Redesigning a two-helix minibinder against a phasin

The starting design is a 63-residue minibinder whose two helices lie against a helical surface of its target, a phasin protein from Desulfobotulus. All structures and outcomes here come from a structural model, so they are plausible predictions that no measurement has confirmed.

Target sequence: MEPKIIAKQILDFQKTLLNNFYTTHAAVQDQGEKITRQILDPLPQVPQQTKDLVHNWITTVRQGQEKVKKFQDESLNRMERFIQETPQN

Starting design: SAEEEVLRELLRFVIAINKQVIRTLERYVREIGGDSELVRRIRRHIRKAKRQLRAYEERLAAV

Predicted structure:
């Protein structure tokens, strides 16, 4: 059926787009952590508590994005199963 | 029809996702700044996501 085929194509493309987005997001977070380690951590005038706060913030943001990714991935998988289970008659 | 309603709901869902992706990527470009290879990669993703968002919105209007 044309609508079911179109819906499957949209889902497949959207999964690819989201995967590319999350890979890019991970690269951005990795770069931010490297800069923090290379520039912030060696500064003796910055208290250790401040360095720890920045590292904890980076971890918190990363964990939050992983939860959003999981939710979006599962939502797309549920929609795909619903479409596959829709009768074609 | 029920199939058309499923397609409309899917389109609304992926439109919302693509808008969120675009907002996030635009924030990354602003925060990183400059013209690094990472920033150029992010800009290419923004352009692709915007083209796809327009295509989804046009199809939703036609359903």
């Amino acid at each position: 059926m044309e609508p079911k085929i179109i819906a499957k194509q949209i889902l497949d493309f959207q999964k690819t787009l989201l995967n590319n987005f999350y890979t890019t997001h991970a690269a951005v977070q990795d770069q931010g952590e490297k800069i923090t380690r290379q520039i912030l951590d060696p500064l003796p005038q910055v208290p250790q508590q401040t360095k720890d706060l920045v590292h904890n913030w980076i971890t918190t943001v990363r964990q939050g994005q992983e939860k959003v990714k999981k939710f979006q991935d599962e939502s797309l998988n549920r929609m795909e199963r619903f479409i596959q289970e829709t009768p074609q008659n | 029809s029920a199939e058309e309603e499923v397609l409309r709901e899917l389109l609304r869902f992926v439109i919302a996702i693509n808008k969120q992706v675009i907002r996030t990527l635009e924030r990354y470009v602003r925060e990183i700044g400059g013209d690094s290879e990472l920033v150029r990669r992010i800009r290419r993703h923004i352009r692709k996501a915007k083209r796809q968002l327009r295509a989804y919105e046009e199809r939703l209007a036609a359903v």

The binder's first helix supplies most of the interface. Its L7, L10, L11 and V14 cover a largely hydrophobic strip around target I6, A7 and I10, while its V6 and F13 reach the target's stretch from S75 to I83. Farther along, binder V21, T24 and L25 gather around target F21, and binder Y28 meets target H25 and V28. The second helix runs alongside, with binder H45 hydrogen bonding to target T24, and binder Y56 joining the first helix's N18 in bonding to target Q14.

Each step is made on, and compared with, the best design so far, called the reference. Changes always name binder residues.

Problem: What does E3R/Q20A, in the first helix, do to the starting design?

Solution: Predicted binding stays about the same, so neither change is kept. Binder E3 rests on target P3, whereas R3 forms a salt bridge with target E2, touches T86 and hydrogen bonds to Q88. Binder Q20 only grazes target V68 and Q72, and A20 has no lasting contact. The new polar contacts may be worth little because water competes for them, or the two changes may offset each other.

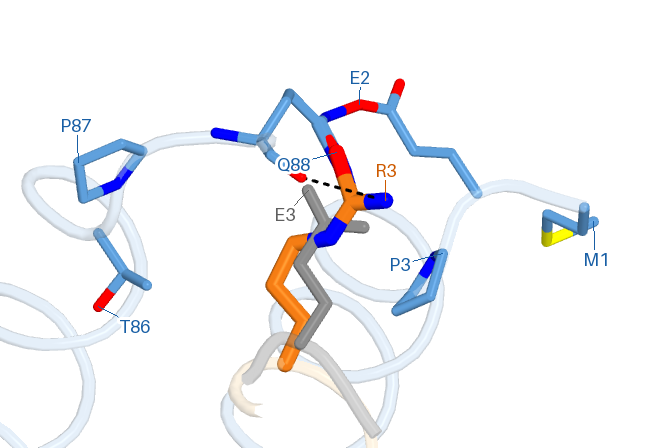
E3R is shown with the old side chain in gray, the new one in orange, and target residues including E2, P3, T86 and Q88 in blue. The close-ups each come from a single predicted structure, whose polar contacts are dashed; the text follows the consensus of the predictions, so the two can differ.

Problem: How does E3A fare on its own?

Solution: It brings a predicted gain and becomes the reference. Alanine keeps the contact with target P3, and binder E4 now settles against that proline too. Alanine favors helices and puts no charge beside the nonpolar ring, which may help, though the contacts give only a partial explanation.

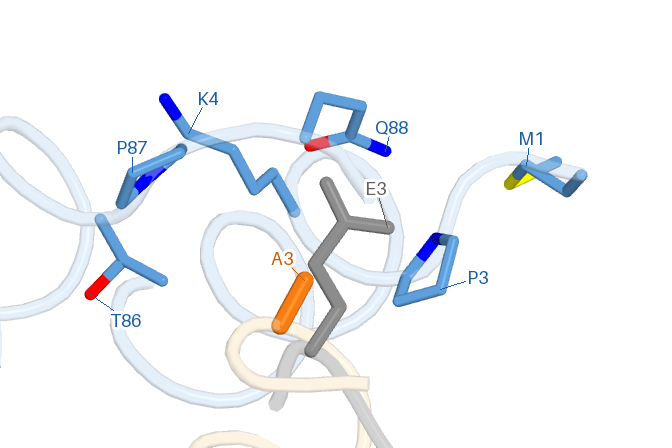
E3A is shown near target P3, K4, T86 and Q88.

Problem: What happens when A3S/V14T puts hydroxyl groups on the first helix?

Solution: The variant is predicted to bind more weakly and is set aside. In the reference, binder A3 touches target P3, and binder V14 lies against target I10 and Q14. The variant cannot be placed reliably, so its contacts are unknown. Threonine resembles valine in shape, but burying its hydroxyl could be costly; the serine may also contribute.

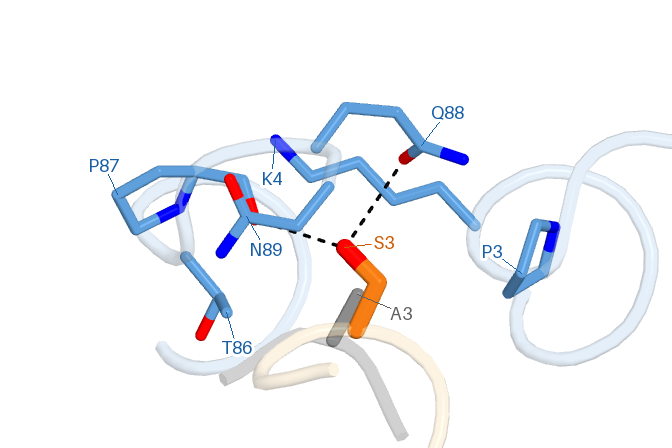
A3S is shown with target P3, K4 and T86 through N89.

Problem: How does the design respond to L7K/Y28W, near opposite ends of the first helix?

Solution: The predicted loss is large, and the reference stands. Binder L7 normally nestles among target P3, I6 and A7, while binder Y28 hydrogen bonds to target H25 and leans on V28. No dependable binding arrangement emerges for the variant. Lysine would bring charge into a nonpolar patch, and the bulkier tryptophan lacks tyrosine's hydroxyl, so either could be responsible.

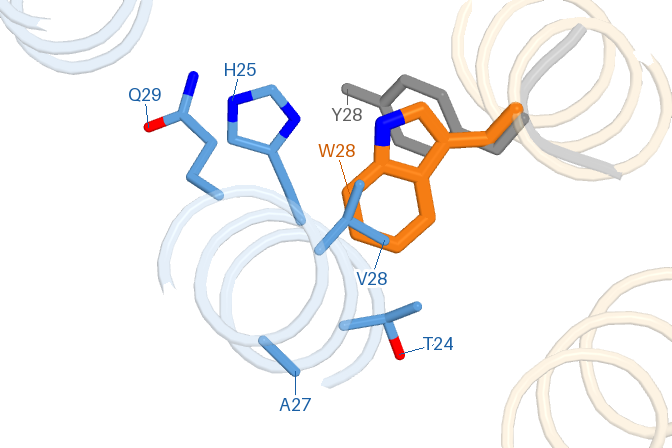
Y28W is shown near target H25 and V28, with the variant laid onto the earlier design's pose.

Problem: What comes of A3I/R59Q, with one change near each end of the chain?

Solution: The modelled interface is about as good as before, and neither change carries forward. Binder I3 reaches beyond target P3 to K4, T86 and Q88, but binder E4 loses its contact with P3. Binder R59 lies against target I6, whereas Q59 only brushes I6 and I10. Extra packing in one place may be balancing less in another.

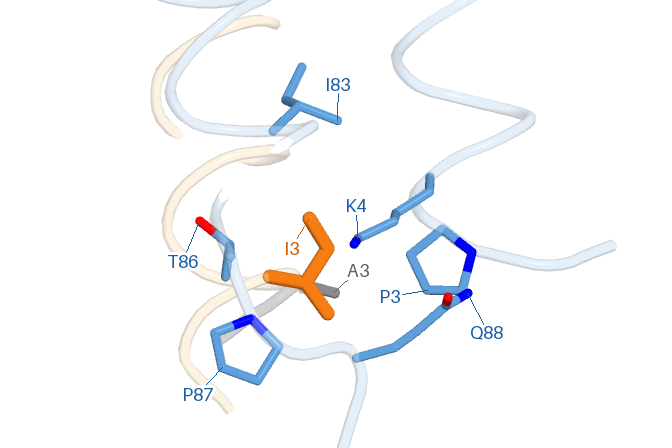
A3I is shown among target P3, K4, T86 and Q88.

Problem: What if V6A/V21I shrinks one valine of the first helix and enlarges another?

Solution: This design is predicted to bind more tightly and takes over as the reference. Binder V6 touches target F82, I83 and T86; A6 keeps only F82, while binder L10 picks up I83. Binder I21 stays on target F21, and binder H45 shifts its packing from F21 to target T24. Binder E4 and I17 lose touch with target P3 and L18, respectively. The helices may seat more comfortably, but neither change can be credited alone.

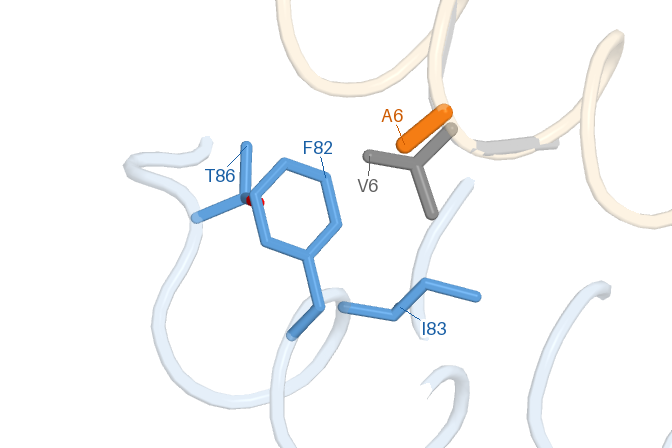
V6A is shown beside target F82, I83 and T86.

Problem: Does removing a charge from the first helix with E9Q matter?

Solution: Predicted binding hardly moves, so the reference keeps E9. The glutamate skims target M79, and the glutamine skims both M79 and F82, while binder I17 regains target L18. At this edge of the interface, acid and amide seem about equally acceptable.

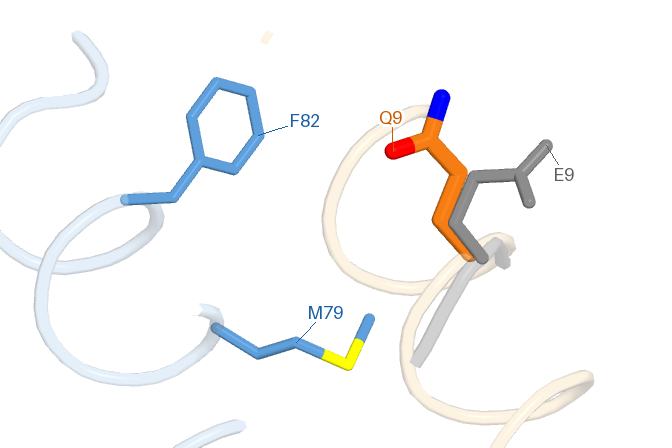
E9Q is shown next to target M79 and F82.

Problem: What is the effect of L11W, a larger hydrophobic residue in the first helix?

Solution: The modelled interface deteriorates sharply, and the change is dropped. Binder L11 sits against target I10, but with tryptophan there the model finds no convincing placement for the binder. The broad, rigid ring probably cannot fit where leucine does, which suggests that shape matters here as well as hydrophobicity.

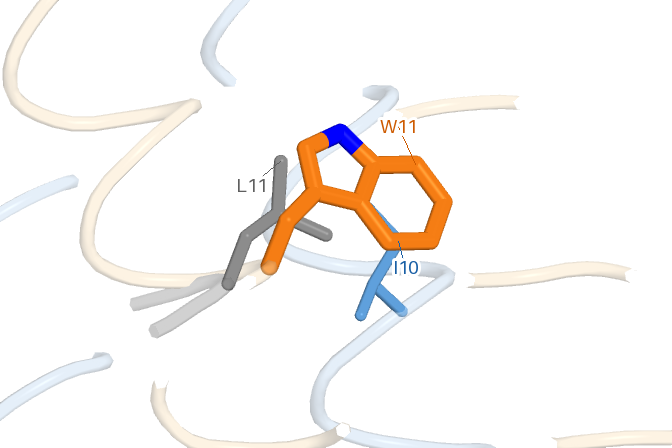
L11W is shown with target I10.

Problem: How do two methionines in the second helix, L38M/R59M, compare with the reference?

Solution: They make no clear difference to predicted binding and are not kept. Binder L38 contacts target V28, and M38 extends this to A27 and Q31. At binder position 59, methionine trades target I6 for I10, and elsewhere binder I17 again meets target L18. These positions appear to tolerate the flexible side chains without a net benefit.

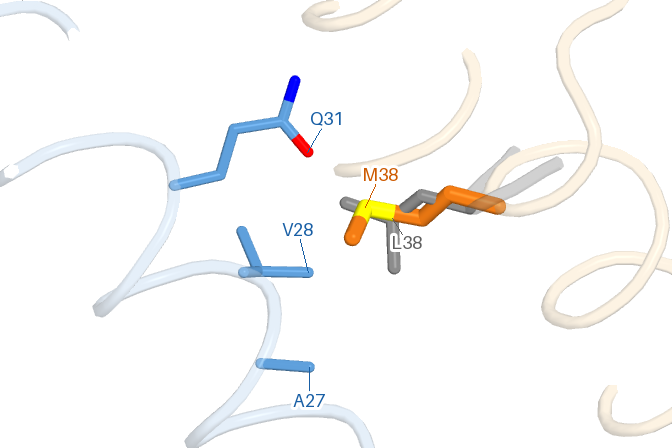
L38M is shown alongside target A27, V28 and Q31.

Problem: Where does N18S/Y56E, with one change in each helix, lead?

Solution: It leads to a predicted loss, leaving the reference in place. Binder S18 preserves the hydrogen bond that N18 makes to target Q14. Binder E56, however, scarcely reaches Q14, giving up tyrosine's hydrogen bond and its packing against target I10 and Q14. New contacts from binder I21 and A49 to target L17, and a bond from binder Q52 to target Q14, do not compensate. Losing the aromatic ring is a plausible cause, though it is not tested alone.

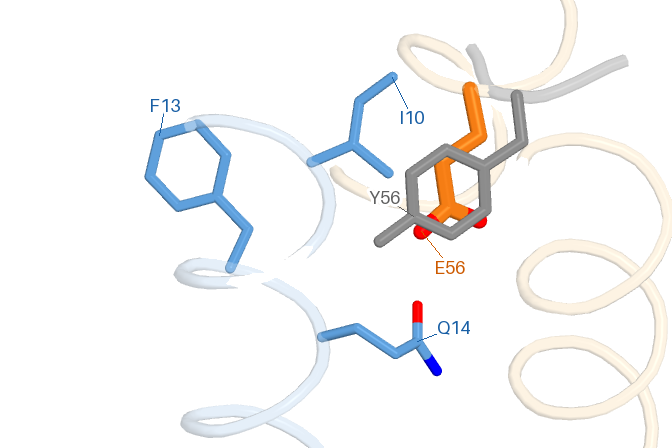
Y56E is shown near target I10, F13 and Q14.

Problem: What follows when N18L/Y28V makes the first helix less polar?

Solution: The pair is predicted to diminish binding greatly and is discarded. Binder N18 and Y28 hydrogen bond to target Q14 and H25, respectively, which neither new side chain can do. The variant's position on the target is uncertain, so it is only an inference that stranded polar partners, or the loss of tyrosine's packing, cause the decline.

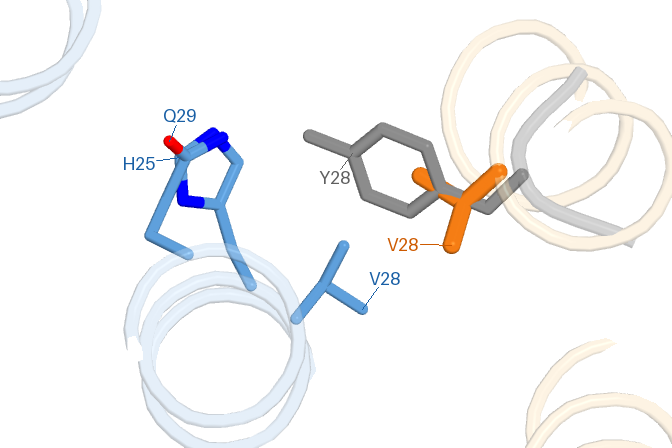
Y28V is shown with target H25, V28 and Q29, with the variant superimposed on the earlier design's pose.

Problem: What does L25K do in the later part of the first helix?

Solution: Binding is predicted to weaken, so leucine stays. Lysine still lies against target F21, as leucine does, and binder E4 regains target P3. However, binder L38 comes away from target V28, and binder H45 loses its hydrogen bond and packing with target T24. Accommodating the charge may disturb how the second helix sits.

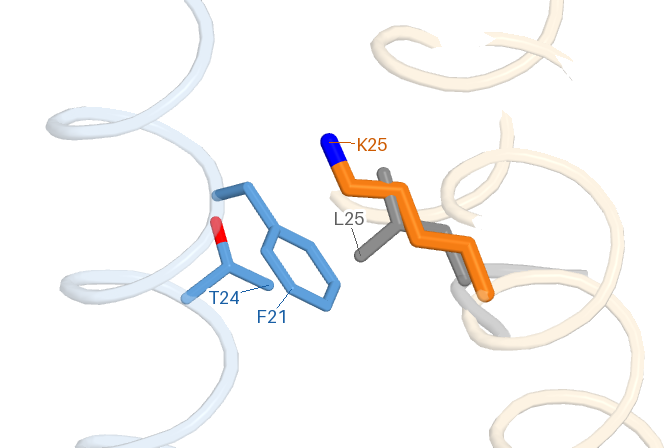
L25K is shown beside target F21 and T24.

Problem: How does L7H/H45R, which alters both helices, turn out?

Solution: The result is a large predicted loss, and both changes are rejected. In the reference, binder L7 covers target P3, I6 and A7, while binder H45 touches target N20 and bonds to T24. The variant has no trustworthy placement. Both polar replacements of L7 accompany steep losses, hinting that it needs to be hydrophobic, but each comes with another change.

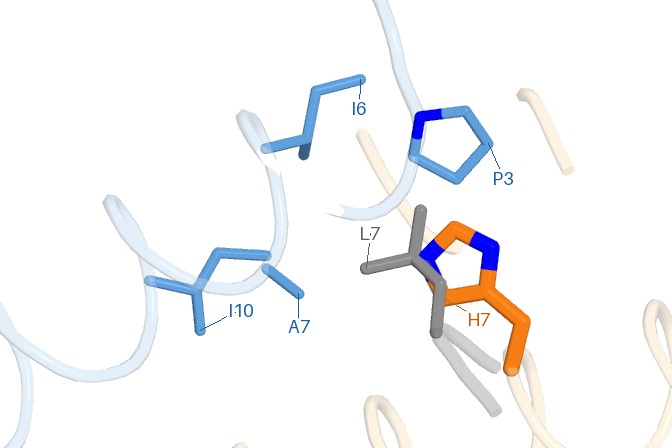
L7H is shown among target P3, I6, A7 and I10, with the variant overlaid on the earlier design's pose.

Problem: Does moving a side-chain branch with I42L, in the second helix, have an effect?

Solution: Predicted binding is essentially level, and the reference keeps I42. Leucine packs against target T24 and V28, which isoleucine barely reaches. Binder H45 meanwhile moves its packing from target T24 to F21, and binder I17 contacts target L18. The packing may simply be redistributed.

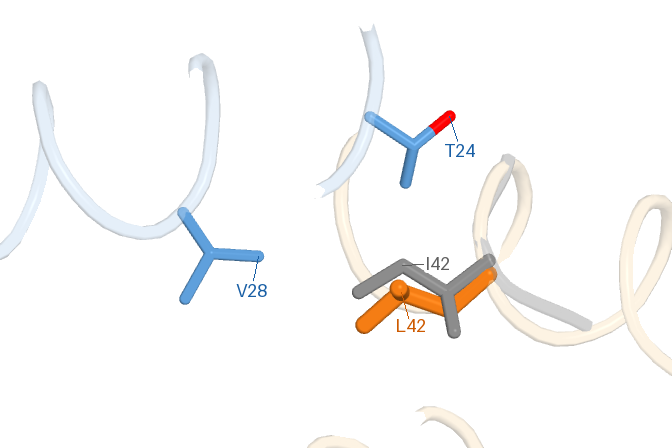
I42L is shown next to target T24 and V28.

Problem: What happens when F13L replaces an aromatic ring in the first helix?

Solution: The modelled interface improves, making this the new reference. Binder F13 touches target S75, L76 and M79, and leucine retains S75 and L76. Binder I17 now also reaches L76, while binder Y56 stops packing against target Q14 but keeps its hydrogen bond. The smaller side chain may let this part of the helix fit more closely.

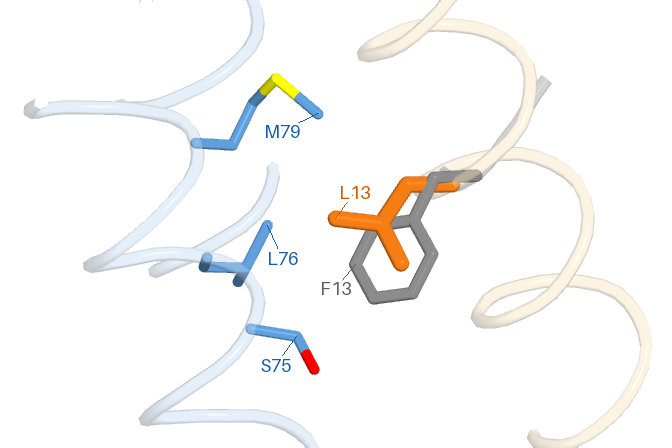
F13L is shown with target S75, L76 and M79.

Problem: What do two glutamines in the first helix, E9Q/I17Q, bring?

Solution: Together they are predicted to boost binding, and both are kept. Binder Q9 rests on target M79, which E9 only skims. Binder Q17 exchanges isoleucine's contact with target L76 for hydrogen bonds to target Q14 and the backbone of Q72. Elsewhere, binder E4 returns to target P3, and binder Q52 leaves target F13 and L17. E9Q alone is neutral on an earlier reference, which points toward Q17 bridging two stretches of the target, although the changes may cooperate.

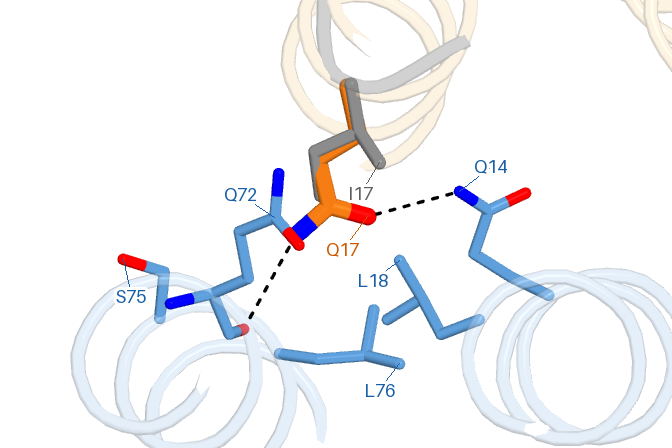
I17Q is shown among target Q14, L18, Q72 and L76.

That design is the best overall. It carries E3A/V6A/E9Q/F13L/I17Q/V21I and represents a large predicted gain over the start, with a confidently modelled interface.

Final design: SAAEEALRQLLRLVIAQNKQIIRTLERYVREIGGDSELVRRIRRHIRKAKRQLRAYEERLAAV

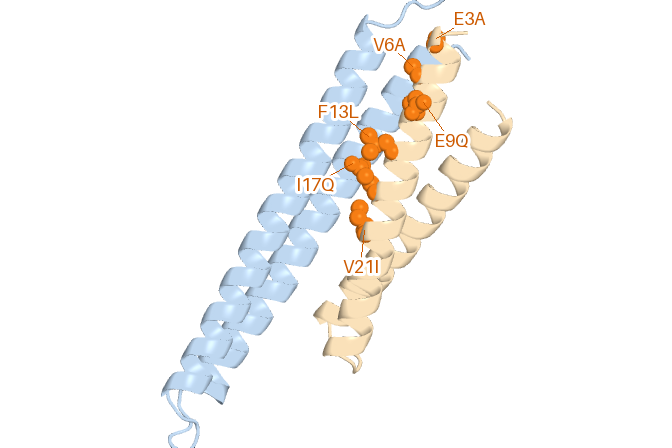
The whole final complex is shown with the target in pale blue, the binder in pale orange, and side chains that differ from the start as orange spheres.

For this target, the predictions favor a hydrophobic stripe of moderately sized side chains. Binder L7, L10, L11 and V14 cover the region around target A7 and I10, binder L13 meets target L76, and binder I21 and L25 flank target F21. Alanine suits binder position 3 and, in company with I21, position 6.

They also favor hydrogen-bonding partners for the target's polar groups: binder Q17, N18 and Y56 around target Q14, binder H45 at target T24, and binder Y28 at target H25. They argue against tryptophan at binder position 11 and lysine at 25. Less certainly, because the changes come in pairs, they discourage polar residues at 7 and 14 and replacing either interface tyrosine. Extra contacts from binder positions 3, 38 and 42 bring no clear predicted gain, so a close fit along the central stripe appears to matter more than a longer reach.